The starting design is a 92-residue helical minibinder directed at a DUF3870 domain-containing protein.

Target sequence: MGVTKTVFIAGYARLPQGMAAKHMFESMTITAEIEPKYGVILAADCTLITELGKNFIRQLLRGYSLNDGIEGLIDAVHQSYKGKATSALIAALRDLDHQYHSMHKG

Starting binder sequence: SSALSPRAREALAAARYYYGGGLPKAGLTMLRFFRREIQRQLASGKVTPSERAELERSIAESDELRERRIREALENSPDFTDADAANFRKLD

Folding the sequences together gives this model.
Amino acid sequence: MGVTKTVFIAGYARLPQGMAAKHMFESMTITAEIEPKYGVILAADCTLITELGKNFIRQLLRGYSLNDGIEGLIDAVHQSYKGKATSALIAALRDLDHQYHSMHKG
Amino acid sequence: SSALSPRAREALAAARYYYGGGLPKAGLTMLRFFRREIQRQLASGKVTPSERAELERSIAESDELRERRIREALENSPDFTDADAANFRKLD
Repeated sequence: MGVTKTVFIAGYARLPQGMAAKHMFESMTITAEIEPKYGVILAADCTLITELGKNFIRQLLRGYSLNDGIEGLIDAVHQSYKGKATSALIAALRDLDHQYHSMHKG
Repeated sequence: SSALSPRAREALAAARYYYGGGLPKAGLTMLRFFRREIQRQLASGKVTPSERAELERSIAESDELRERRIREALENSPDFTDADAANFRKLD
């Protein structure tokens, strides 16, 4: 097995922060280095503010295959991440999944 | 093994590549794909009795390898948790 070509793919979400913060948006970027044949995430990062939050995303995504679908990651976020960013994380994960699968159609 | 499909052989090679490169979850994920492909071959109804025996042996060997690699990852990889081990011990 030779050196594996990888691509960097980002998922992005921008969600409103509720009515009380009407000109505020929660935005989320999840960036992943992906081996594109098997959809394996080799490394990931995100725009959560704390290193602890970033490490949660890094450890959750590393080694996951997007060819298994995104639902496993979404379920893990629901079960393990209790915070205001949960909806933005999930939306960014769905966008990441979409970007990955869209590049195989071209 | 000559009974392995090209997809199975590629998955096993990738499993070795990723695990040996310090990505134990990626390696274990590829072992899961390897097992899935052998199960697909067995379900196809297009294998000889000799090929079936080889494929069943390959599943048994990959299950043993998976458990060994989970134990090694728990000992040696700070990113690999008990939750990860539980996930990779599940049968598909």

All structures here are predicted, and every change in binding is computed from them rather than measured.

From the binder's first helix, Glu10 forms a salt bridge with target Lys37, while Ala14, Tyr17 and Tyr18 rest against target Tyr38, Met1 and Leu42, respectively. The following loop meets target Arg62, which also pairs with binder Asp79. The second helix runs past target Gln59, Gly63 and Ser65, setting binder Met30 against target Tyr38 and binder Arg36 in a salt bridge with target Asp68. This design is the initial reference, the best so far, from which each candidate is made and against which it is judged.

The first candidate, p.Glu10Thr, replaces the acid paired with target Lys37. It is predicted to be harmful, and no reliable bound arrangement emerges. Short, neutral threonine cannot form the salt bridge, which probably accounts for the loss.

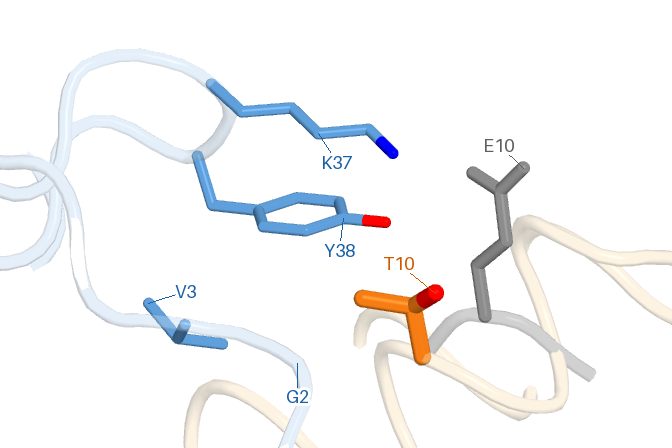
The replacement p.Glu10Thr, with the old side chain gray, the new one orange, and target Gly2, Val3, Lys37 and Tyr38 blue. Dashes in these pictures mark polar contacts in a single prediction; the discussion ignores those that don't recur across predictions.

In the second helix, p.Phe33Leu changes a ring that grazes target Tyr38, Ser65 and Asp68. Predicted binding is essentially unchanged, so the reference stands. Leucine settles against Tyr38, suggesting that a smaller hydrophobic group suffices in this setting.

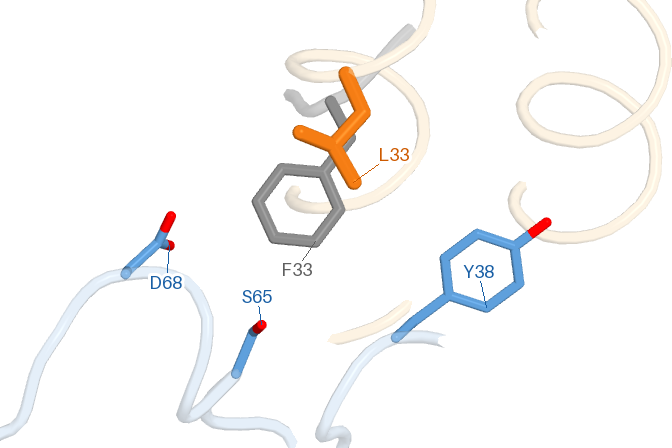
The site of p.Phe33Leu beside target Tyr38, Ser65 and Asp68.

The replacement p.Ala14Gln lengthens a first-helix side chain lying against target Tyr38. It is predicted to be harmless but is not adopted. Glutamine only brushes target Glu35 and Tyr38. Binder Glu10 gains packing against target Lys37 while binder Tyr17 loses it against target Met1, changes that may offset each other.

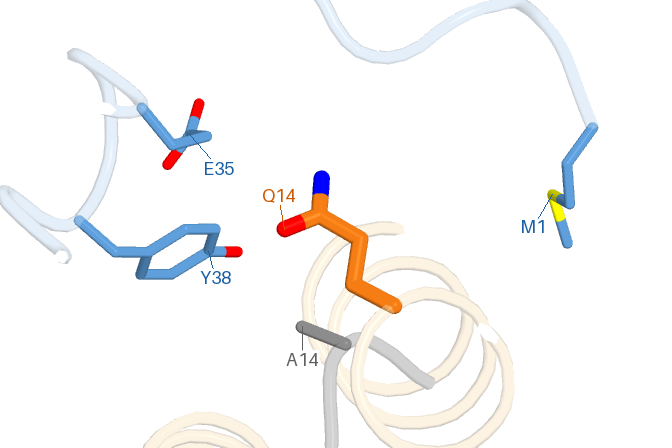
A view of p.Ala14Gln with target Met1, Glu35 and Tyr38.

In the third helix, p.Ser62Gly removes a side chain that has no lasting contact with the target. The predicted effect is neutral, and serine stays. Glycine likewise makes no regular contact, which may explain the tolerance. Elsewhere, binder Tyr17 picks up target Val3, and the backbone of binder Gly22 loses its hydrogen bond to target Arg62.

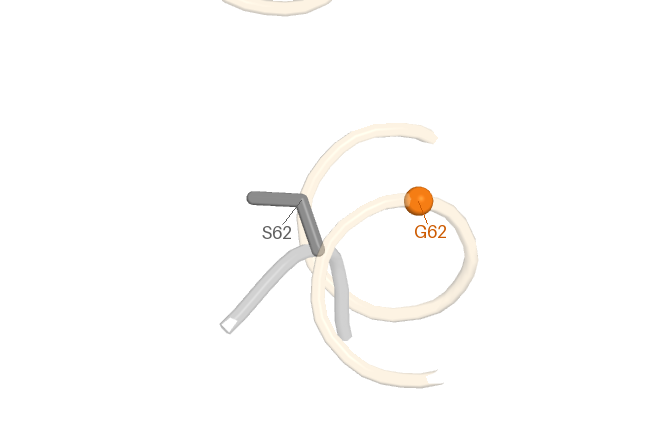
The site of p.Ser62Gly, with no target residue near enough to draw.

With p.Phe33Ala, the ring skimming target Tyr38, Ser65 and Asp68 gives way to a methyl group. Predicted binding is reduced, and the binder's placement becomes uncertain. Since leucine is tolerated in the same design, the position seems to need hydrophobic bulk despite its light contacts.

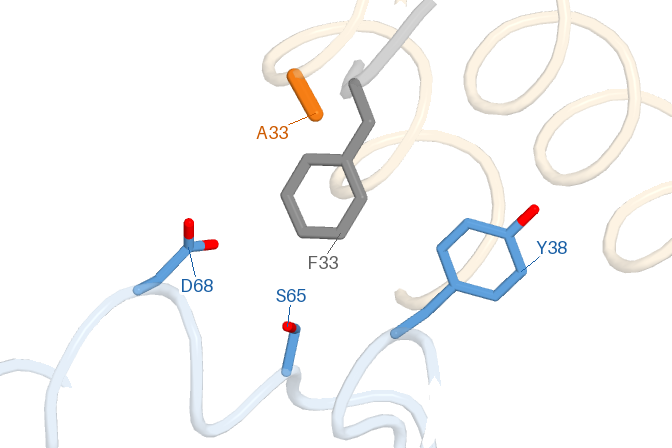
The replacement p.Phe33Ala near target Tyr38, Ser65 and Asp68.

The candidate p.Ala14Ser adds a hydroxyl to the small residue against target Tyr38. The predicted effect is positive, and this becomes the reference. Serine lightly touches target Val3, while the hydrogen bond from binder Gly22 to target Arg62 disappears. A small polar group may fit better than glutamine's long one, but the contacts do not explain the gain.

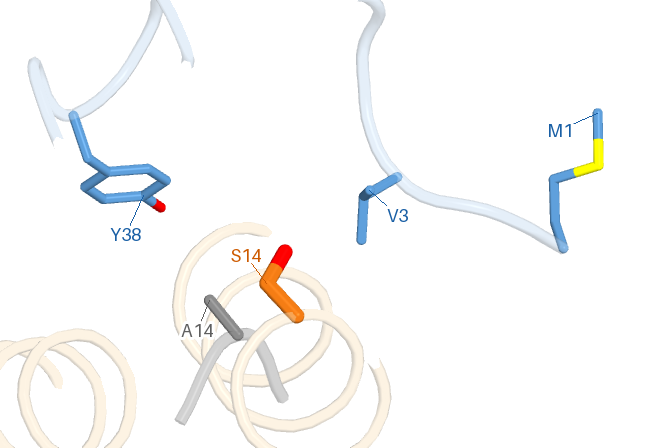
A close-up of p.Ala14Ser with target Met1, Val3 and Tyr38.

With Ser14 carried forward, p.Phe33Ile replaces a ring that now sits against target Tyr38 and Ser65. It is predicted to be harmless, and phenylalanine is retained. Isoleucine keeps only the Tyr38 contact, apparently supplying enough of the bulk that alanine lacks.

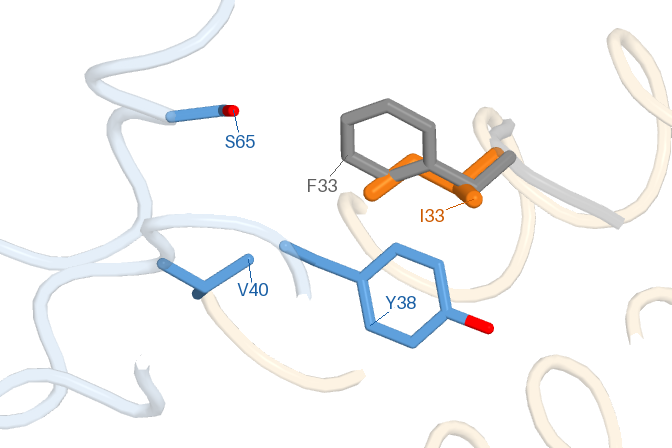
The site of p.Phe33Ile beside target Tyr38, Val40 and Ser65.

In a binder loop, p.Asp79His replaces an aspartate that, in this reference, lies against target Gln59 and hydrogen-bonds to it. The predicted effect is negative. Yet histidine preserves both interactions, and binder Glu10, Lys25 and Phe33 gain contact with target Tyr38, Gly63 and Asp68, respectively. The cost may lie in losing negative charge near target Arg62, the aspartate's partner in the starting design.

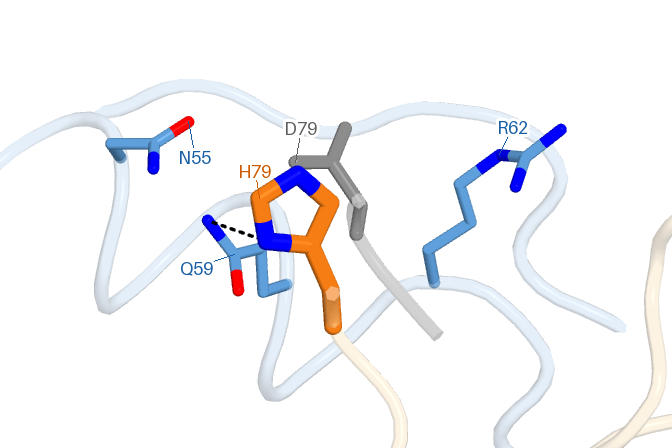
The replacement p.Asp79His with target Asn55, Gln59 and Arg62.

Back in the first helix, p.Tyr18Lys exchanges the ring resting on Leu42, in a target strand, for a flexible, positively charged chain. Predicted binding is greatly reduced, and no dependable complex is found. Lysine is probably a poor substitute for a broad aromatic face over this hydrophobic residue.

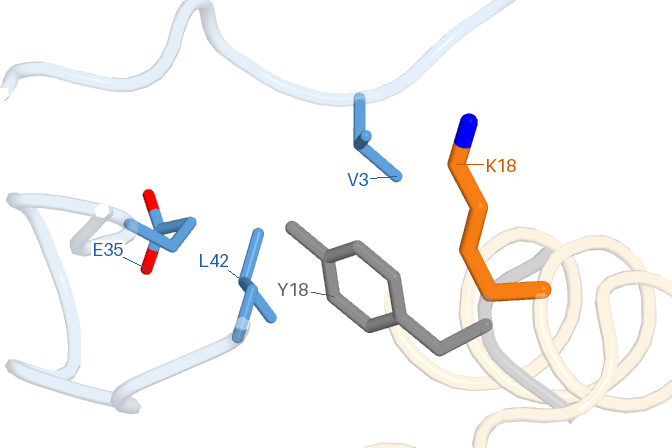
The p.Tyr18Lys candidate laid onto the reference's pose, with target Val3, Glu35 and Leu42.

The replacement p.Ser77Ala takes the hydroxyl from a loop residue with no persistent target contact. It is predicted to be harmful. Alanine makes no such contact either, so the interface offers no explanation; serine may help shape the loop that carries binder Asp79.

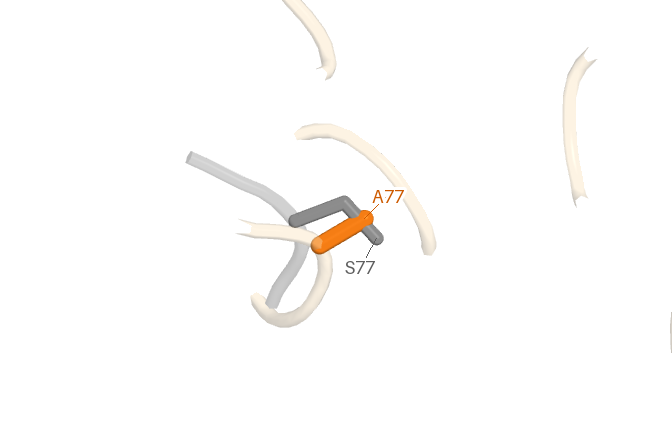
A close-up of p.Ser77Ala, with no target residue within drawing range.

In the same loop, p.Asp79Gln puts a longer, neutral amide in place of the acid bonded to target Gln59. The predicted effect is strongly negative, leaving the binding geometry unresolved. Glutamine and histidine can both form hydrogen bonds, so their results suggest that aspartate's charge, and perhaps its short reach, matters.

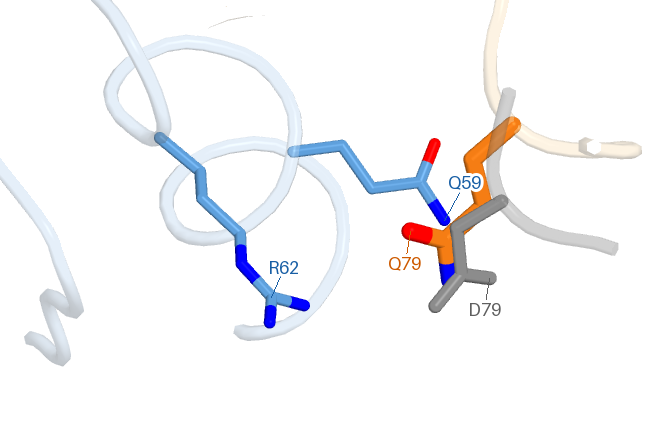
The site of p.Asp79Gln beside target Gln59 and Arg62.

The candidate p.Tyr18Met swaps the ring on target Leu42 for a flexible hydrophobic chain. Predicted binding is reduced, though less than with lysine. Methionine still meets Leu42 and also reaches target Glu35, so simply making contact seems insufficient to replace the flat, rigid ring.

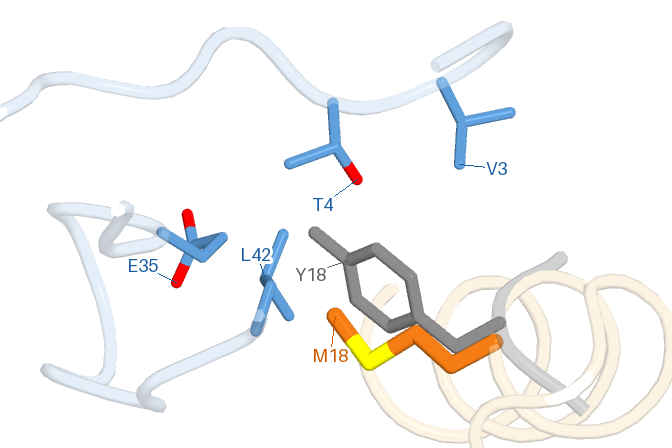
A view of p.Tyr18Met with target Val3, Thr4, Glu35 and Leu42.

With p.Tyr18Leu, that same partner of target Leu42 becomes a branched hydrophobic residue. This is predicted to be very harmful, and the binder cannot be placed reliably. Leucine may lack methionine's reach, while lysine has length but brings a charge. Together they suggest a need for a long, largely nonpolar side chain, best met by tyrosine.

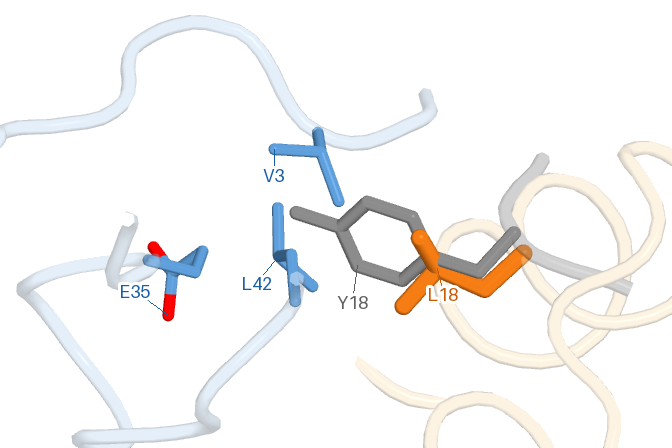
The replacement p.Tyr18Leu near target Val3, Glu35 and Leu42.

In the second helix, p.Met30Phe puts a ring where methionine leans on target Tyr38. Predicted binding is greatly improved, and the candidate becomes the reference. Phenylalanine keeps Tyr38 and extends to target strand residues Glu35 and Val40, while binder Thr29 also gains contact with Val40. The broader, stiffer side chain probably fills this patch more completely.

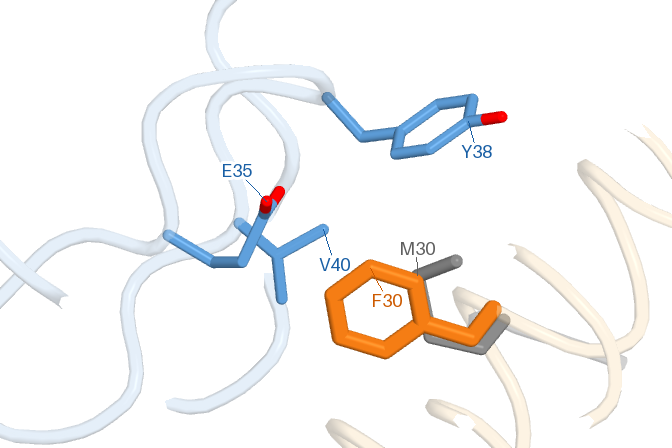
A close-up of p.Met30Phe with target Glu35, Tyr38 and Val40.

On the reference carrying Ser14 and Phe30, p.Phe33Leu replaces the ring lying against target Tyr38 and Ser65. Here the predicted effect is negative. Leucine holds on to Tyr38 but not Ser65. Leucine and isoleucine are each tolerated alongside Met30, so Phe30, a helical turn away, may make the fit at position 33 more demanding. A harmless replacement need not stay harmless once its neighbours change.

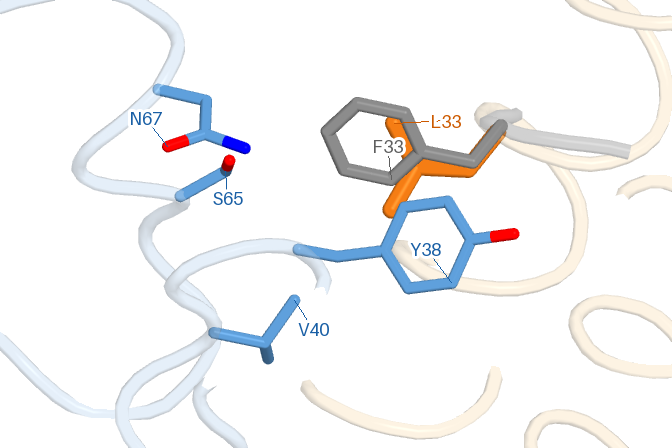
The site of p.Phe33Leu with target Tyr38, Val40, Ser65 and Asn67.

Further along the second helix, p.Arg40Lys keeps the positive charge of a residue without regular target contact. It is predicted to be helpful and is adopted. Lysine does not engage the target either, but binder Arg7 now lies against target Lys37, and binder Glu37 both touches and hydrogen-bonds to target Tyr38. The benefit is presumably indirect, perhaps through a repositioning of nearby Glu37.

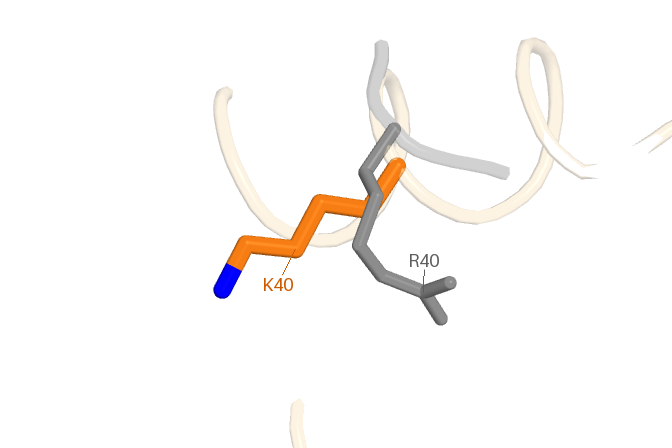
A view of p.Arg40Lys, with no target residue close enough to show.

The best design combines p.Ala14Ser, p.Met30Phe and p.Arg40Lys. Its predicted binding is greatly improved over the start, and its interface is modelled with confidence.

Final binder sequence: SSALSPRAREALASARYYYGGGLPKAGLTFLRFFRREIQKQLASGKVTPSERAELERSIAESDELRERRIREALENSPDFTDADAANFRKLD

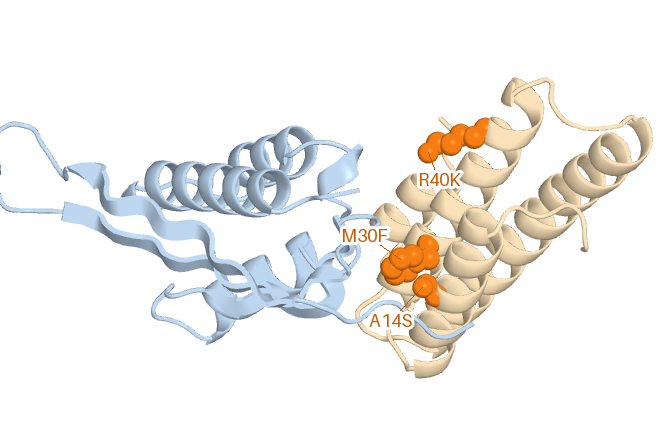
The whole final complex, with the target pale blue, the binder pale orange and the side chains that differ from the start as orange spheres.

Against this target, the predictions favor aromatic side chains over the surface formed by target Glu35, Tyr38, Val40 and Leu42. Binder Phe30 spans Glu35, Tyr38 and Val40, binder Tyr18 covers Leu42, and binder Phe33 links Tyr38 with target Ser65. Around this core they favor acids: binder Glu10 opposite target Lys37, and binder Asp79 near target Gln59 and Arg62. Binder Arg36 pairs with target Asp68, and binder Lys25 and Thr29 hydrogen-bond to the target backbone, although no replacement tests these positions. Ser14, Lys40 and Ser77 are also preferred in the binder despite little or no direct contact.

The changes to avoid, by these predictions, are neutralizing binder position 10 or 79, trading Tyr18 for an aliphatic or positively charged chain, and shrinking Phe33 to alanine, or even to leucine once Phe30 is present.